Target, a DUF2007 domain-containing protein from Bacteroidota: MESHYKKIYSGNFIIIQLLSARLEEAGINPIVKDESHLGLSAVGVSDYQGEIDLYVNENEMDKAGQVIEDTLSRMKSENKD

Starting nanobody: QVQLVESGGGLVQAGGSLRLSCAASGLTSSLLLRAWFRRAPGKEREFVAAIGRRLGITYYADSVKGRFTISRDHAKNTVSLQMNSLRPEDTAVYYCAATDYYSGEFRITPENFNYWGQGTRVTVSA

Co-folded model of the target and the binder:
């Protein structure tokens, strides 16, 4: 029962790695859940076939939300062109 | 679960202004991103504007930059879209949308939002 955890991102492994690193820098230990079983088992290979979910504790949501919003906004700005 | 209700649509002359509002209720503390999309007759839904819940970072479609302003009111869980210098091509049904998680490569497309309002019609006459 995951009553204290909330999903904050669902996507490819590369973005999950970036978000996890930023969260860990902020003192948050996210939980990575691989619904496809392909993302985490394909070490050294880009796993484009499945979605991977990233969870944080509800009590970390204010800080985690800030980290995620900031990180993703920077990615969108850099990918403009 | 979250419910979204739009208001503020109507008929306005080109060059005029209109303010749309979107009230959210339910488990709103989990929301991460709020947005406006629109659908003109015969077209697909297109992105208009978005705002992040925590930092308030805003995003706009190129077609509305400088004319539309998205804003939020934390106390009322309300997001607004101020539409200035309206053009006939802004005629559409406007939908507010929200999501409690980000997805994909963070492209702001309809598929990335899991809560939707019923829409409010905006008509801009020449």
């Amino acid at each position: 029962m995951e009553s204290h955890y909330k999903k904050i991102y669902s996507g490819n492994f590369i973005i999950i790695q970036l978000l996890s690193a930023r969260l860990e820098e902020a003192g948050i230990n996210p939980i990575v859940k691989d619904e496809s079983h392909l993302g985490l088992s394909a070490v050294g290979v880009s796993d484009y076939q499945g979605e991977i979910d990233l969870y944080v504790n509800e009590n970390e949501m204010d800080k985690a939300g800030q980290v995620i919003e900031d990180t993703l906004s920077r990615m969108k700005s850099e990918n403009k062109d | 679960q979250v419910q979204l209700v739009e208001s503020g649509g109507g008929l306005v002359q080109a060059g005029g202004s209109l303010r749309l509002s979107c009230a959210a209720s339910g488990l709103t503390s989990s929301l991460l991103l709020r947005a406006w999309f629109r659908r003109a007759p015969g077209k697909e839904r297109e992105f208009v504007a978005a705002i992040g819940r925590r930092l308030g970072i805003t995003y706009y479609a190129d077609s509305v930059k400088g004319r539309f302003t998205i804003s939020r009111d934390h106390a009322k869980n309300t997001v607004s879209l101020q539409m200035n210098s309206l053009r006939p091509e802004d005629t559409a049904v406007y939908y507010c949308a929200a999501t409690d998680y980000y997805s994909g490569e963070f492209r702001i497309t309809p598929e990335n939002f899991n809560y939707w309002g019923q829409g409010t019609r905006v008509t801009v006459s020449a």

The site combined a target strand, around K7 to S10, with a helical face running from D62 to K76. The nanobody's CDR3 lay along the strand, while CDR2 sat on the helix and hydrogen-bonded through its backbone to target E69. Numbering is sequential along each chain, not Kabat or IMGT. All structures and binding outcomes here are predictions, with no affinity measurements behind them.

The starting nanobody served as the current lead for the first mutant, D100→W in CDR3, which was far less likely to bind, by the model. The aspartate had only grazed target K7 and I8, and the mutant could not be placed reliably. Such light contacts don't explain the drop, though tryptophan may have been too bulky, or the negative charge useful near the target's lysines.

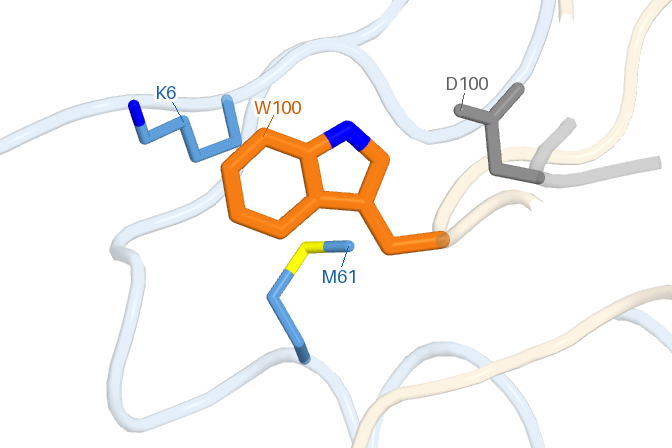
D100→W near target K6 and M61, with the old side chain gray, the new one orange and target residues blue. Each close-up shows one of several predicted models, with close polar atoms joined by dashes; the description keeps to bonds found in a majority of the models.

R54→K in CDR2 also made predicted binding much less likely. Arginine had formed a salt bridge with target D62, rested against G65 and Q66, and made a backbone hydrogen bond to E69. Lysine kept the charge yet gave no dependable complex, suggesting that a positive charge alone was not enough.

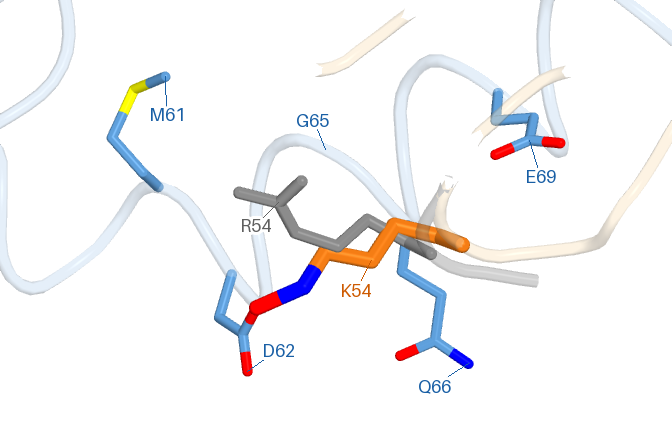
R54→K beside target D62, G65, Q66 and E69.

Next door, L55→H left the nanobody far less likely to bind in the model. Leucine had lain across target Q66, E69 and D70, with its backbone bonded to E69. The mutant's placement was uncertain, but a flat, polar ring may fit the carbon stems of those side chains poorly.

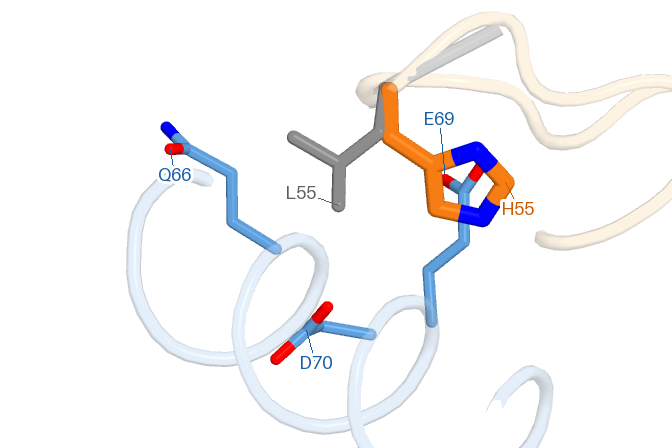
L55→H overlaid on the lead's pose, with target Q66, E69 and D70.

The model rated Y101→L in CDR3 much less likely to bind. Tyrosine had covered K7, I8 and S10 on the target strand, and no convincing arrangement emerged with leucine. Plausibly a smaller, branched side chain could not span the same surface.

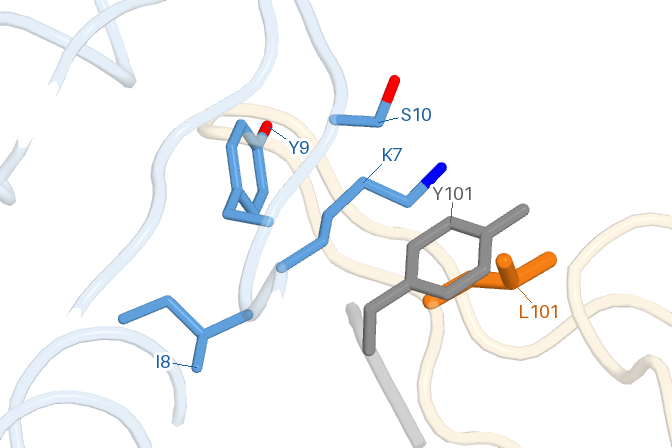
Y101→L overlaid on the lead's pose, with target K7 to S10.

With Y102→Q, the computed likelihood of binding fell sharply. This tyrosine had paired backbone to backbone with target I8 and S10 while contacting Y9, I68 and L72, bridging strand and helix. Glutamine could in principle make the same backbone bonds, so lost ring packing seems the likelier cause, though there was no trustworthy structure to check.

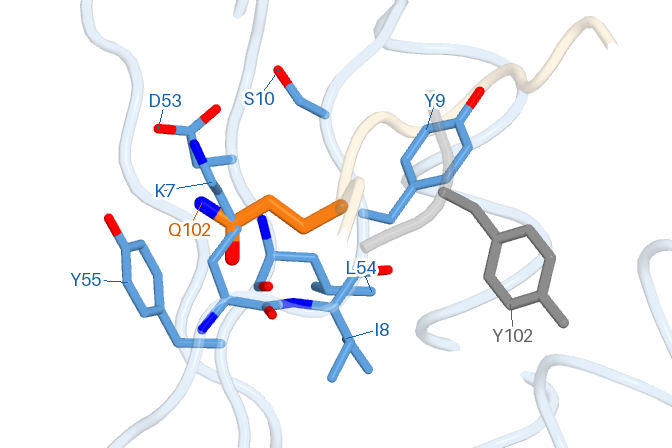
Y102→Q overlaid on the lead's pose, with target K7 to S10 and D53 to Y55.

In CDR1, L32→V was less likely to bind, by the model, though the drop was smaller than the preceding ones. Leucine had touched target I8. The shorter valine may not have reached it, but the mutant's geometry was too uncertain to tell.

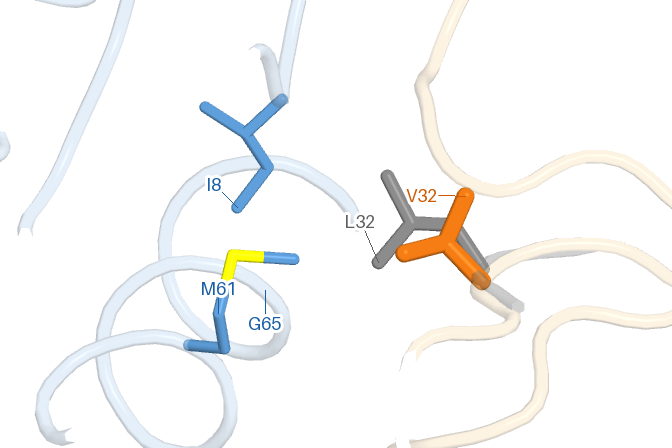
L32→V near target I8, M61 and G65.

Back in CDR2, L55→K was predicted to be far less likely to bind. Lysine might seem a natural partner for target E69 and D70, yet it produced no well-defined complex. Leucine's nonpolar contact with those residues apparently mattered more than a complementary charge.

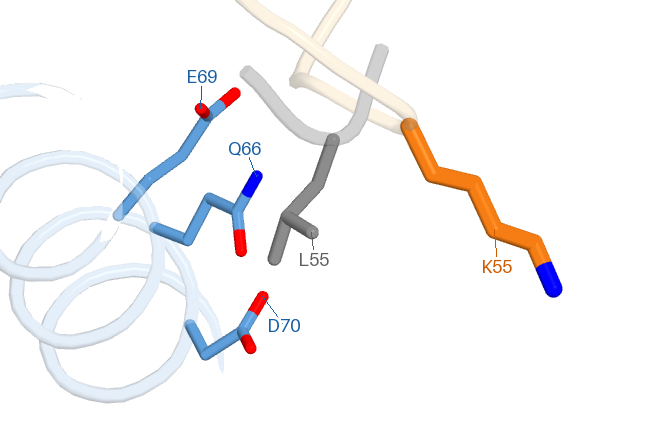
L55→K beside target Q66, E69 and D70.

Y59→Q, also in CDR2, greatly lowered the modelled chance of binding. Tyrosine had leaned on target S73 and K76, farther along the helix, and glutamine's contacts could not be established. A broad ring probably covered that patch better than a flexible amide.

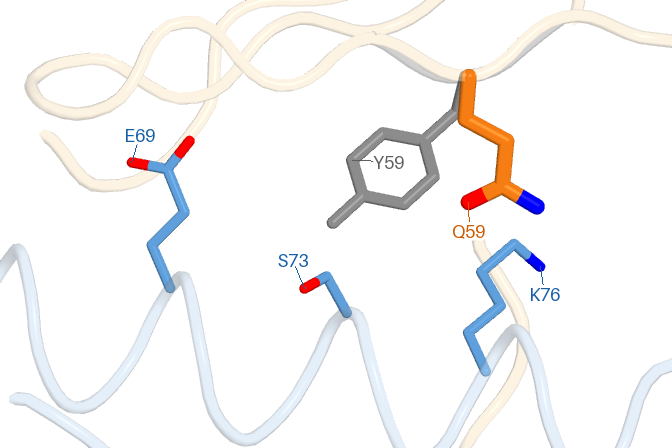
Y59→Q overlaid on the lead's pose, with target E69, S73 and K76.

The L55→N mutant came out much less likely to bind in the prediction. Leucine's fit against target Q66, E69 and D70 again gave way to an unsettled complex. Histidine, lysine and asparagine differ in shape and charge but are all more polar than leucine, which points to a need for hydrophobic packing here.

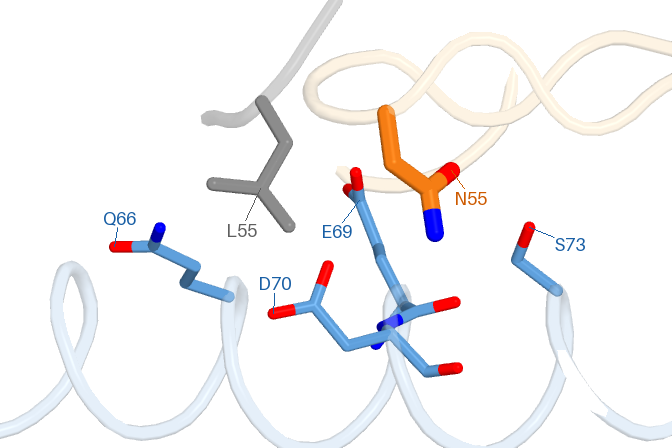
L55→N beside target Q66, E69, D70 and S73.

R54→F made the nanobody more likely to bind, by the model, and became the current lead. Phenylalanine gave up the salt bridge but lay against target D62, G65 and Q66, keeping the backbone bond to E69. Glycine leaves an open patch on a helix, which a ring, or arginine's flat tip, may cover better than lysine. Elsewhere, binder Y102 and the backbone of binder R53 gained hydrogen bonds to target E69, while binder I57 lost its own. Binder F106 also came away from target L72 and K76.

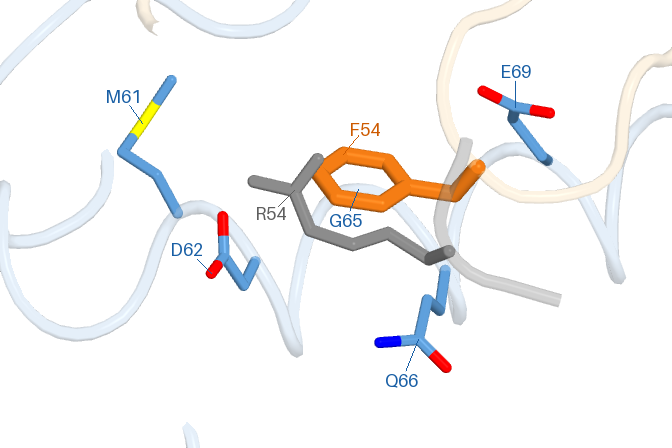
R54→F beside target D62, G65, Q66 and E69.

On that background, G56→Y was about as likely to bind as the lead, according to the model. The backbone bond to target E69 persisted, and binder F54 picked up packing with E69. The tyrosine ring found no partner of its own, which may be why it added nothing, and glycine stayed.

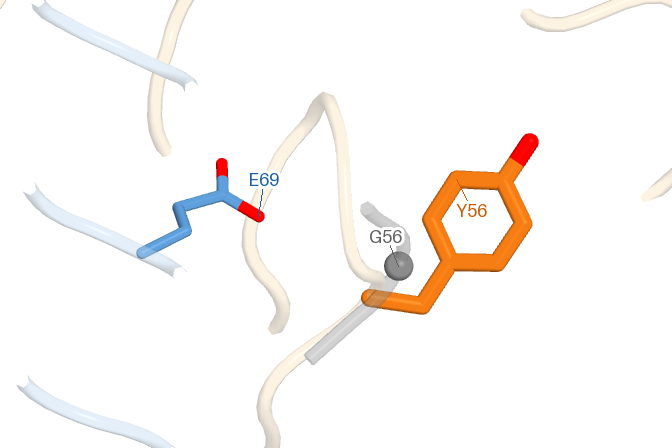
G56→Y with target E69.

G104→D in CDR3 raised the predicted likelihood of binding. In the current lead, glycine only brushed target Y9. Aspartate hydrogen-bonded to Y9 through both backbone and side chain, nestled against Y9 and G11, and bonded to the backbone of target N12. A short hydrogen-bond acceptor seems well suited to this spot, where the strand turns into a loop. The substitution was carried forward with F54.

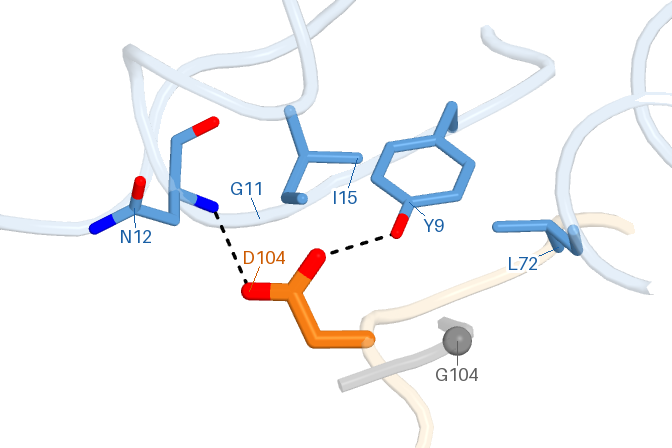
G104→D among target Y9, G11, N12 and I15.

Adding S103→V gave a mutant that the model judged more likely to bind, and it became the current lead. Serine and valine both made only glancing contact with target Y9 and S10, so local contacts don't explain the gain. However, binder D104 gained a backbone-to-backbone bond with target S10, and binder I57 reached target K76. The β-branched valine may have steadied an extended conformation suited to strand pairing.

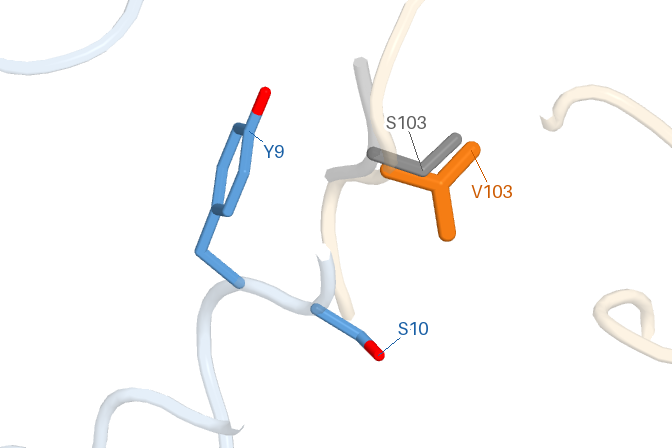
S103→V beside target Y9 and S10.

L55→I left the computed chance of binding essentially unchanged. Isoleucine kept leucine's backbone bond to target E69 and its packing with E69 and D70, consistent with a preference for an aliphatic side chain. Added contacts from binder F54 to target E69 and binder Y59 to target K76 brought no clear benefit, so leucine remained.

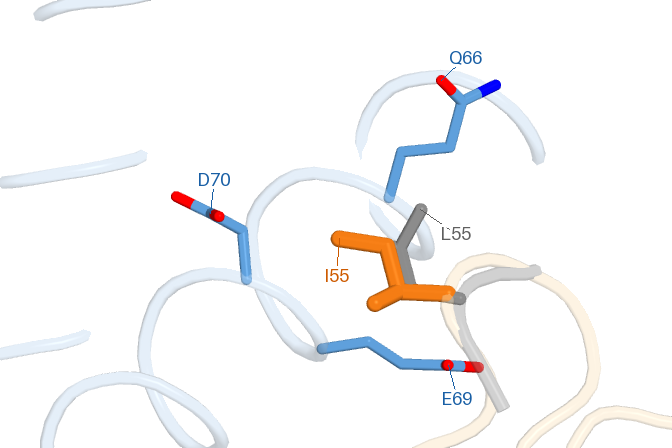
L55→I beside target Q66, E69 and D70.

By the model, R53→W in CDR2 was neither more nor less likely to bind, and it was not kept. Both residues engaged target E69 through the backbone alone, which may explain the tolerance. The mutant added contacts from binder L55, Y59 and Y102 to target Q66, K76 and the G65 backbone, respectively, without any evident advantage.

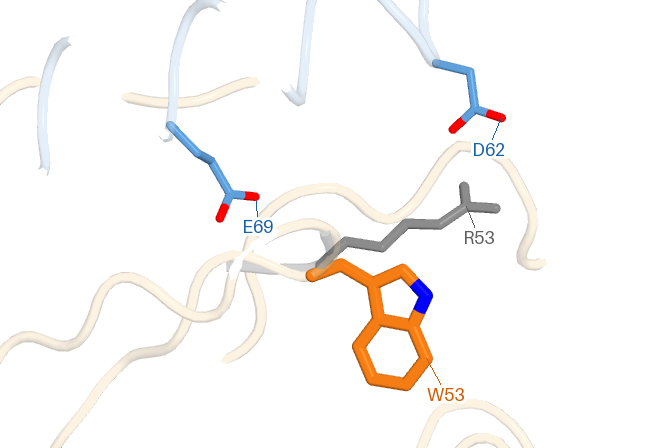
R53→W near target D62 and E69.

Y102→F was predicted to be about as likely to bind as the current lead, which kept its tyrosine. Phenylalanine preserved the backbone pairing with target I8 and S10 and the packing against G65, I68 and E69. It lost the hydrogen bond to E69 and the packing with I8 and Y9, but reached L72, and several contacts shifted elsewhere. Set beside the glutamine result, this suggests that the ring mattered more than the hydroxyl.

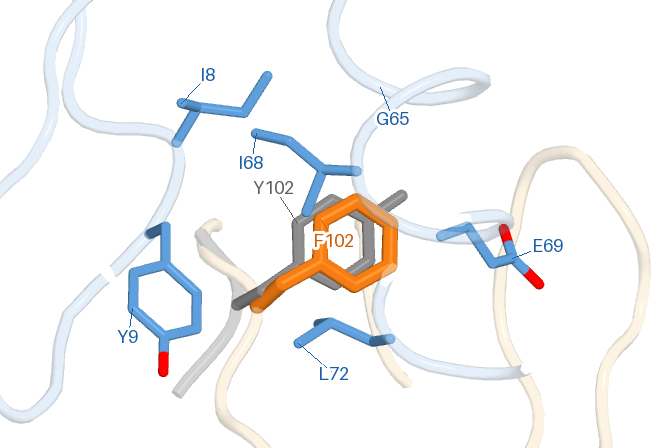
Y102→F among target I8, Y9, G65, I68, E69 and L72.

The best design overall carried R54→F, S103→V and G104→D, and by the model it was far more likely to bind than the starting nanobody.

Its sequence: QVQLVESGGGLVQAGGSLRLSCAASGLTSSLLLRAWFRRAPGKEREFVAAIGRFLGITYYADSVKGRFTISRDHAKNTVSLQMNSLRPEDTAVYYCAATDYYVDEFRITPENFNYWGQGTRVTVSA

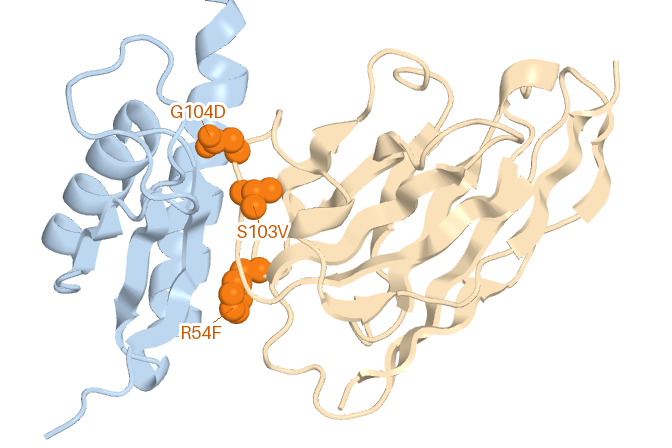
The whole final complex, with the target pale blue, the binder pale orange and the side chains changed by R54→F, S103→V and G104→D as orange spheres.

For this target, the predictions favor a binder that holds both the strand and the helix. On the strand, that means tyrosine at binder position 101 and an aromatic ring at 102, whose backbone pairs with target I8 and S10. Valine suits binder 103, and aspartate at 104 supplies hydrogen bonds to target Y9 and N12. On the helix, they favor a CDR2 backbone gathered around target E69, with phenylalanine at binder 54, leucine or isoleucine at 55, and tyrosine at 59. Binder positions 53 and 56 each tolerated a large aromatic without benefit.

The predictions argue against polar residues at binder 55, lysine at 54, glutamine at 59 or 102, leucine at 101 and shortening L32 to valine. They also disfavor tryptophan in place of binder D100, which formed a salt bridge with target K6 in the final complex. Although the target helix is acidic, nonpolar packing and backbone hydrogen bonds appeared to serve better there than positive charge.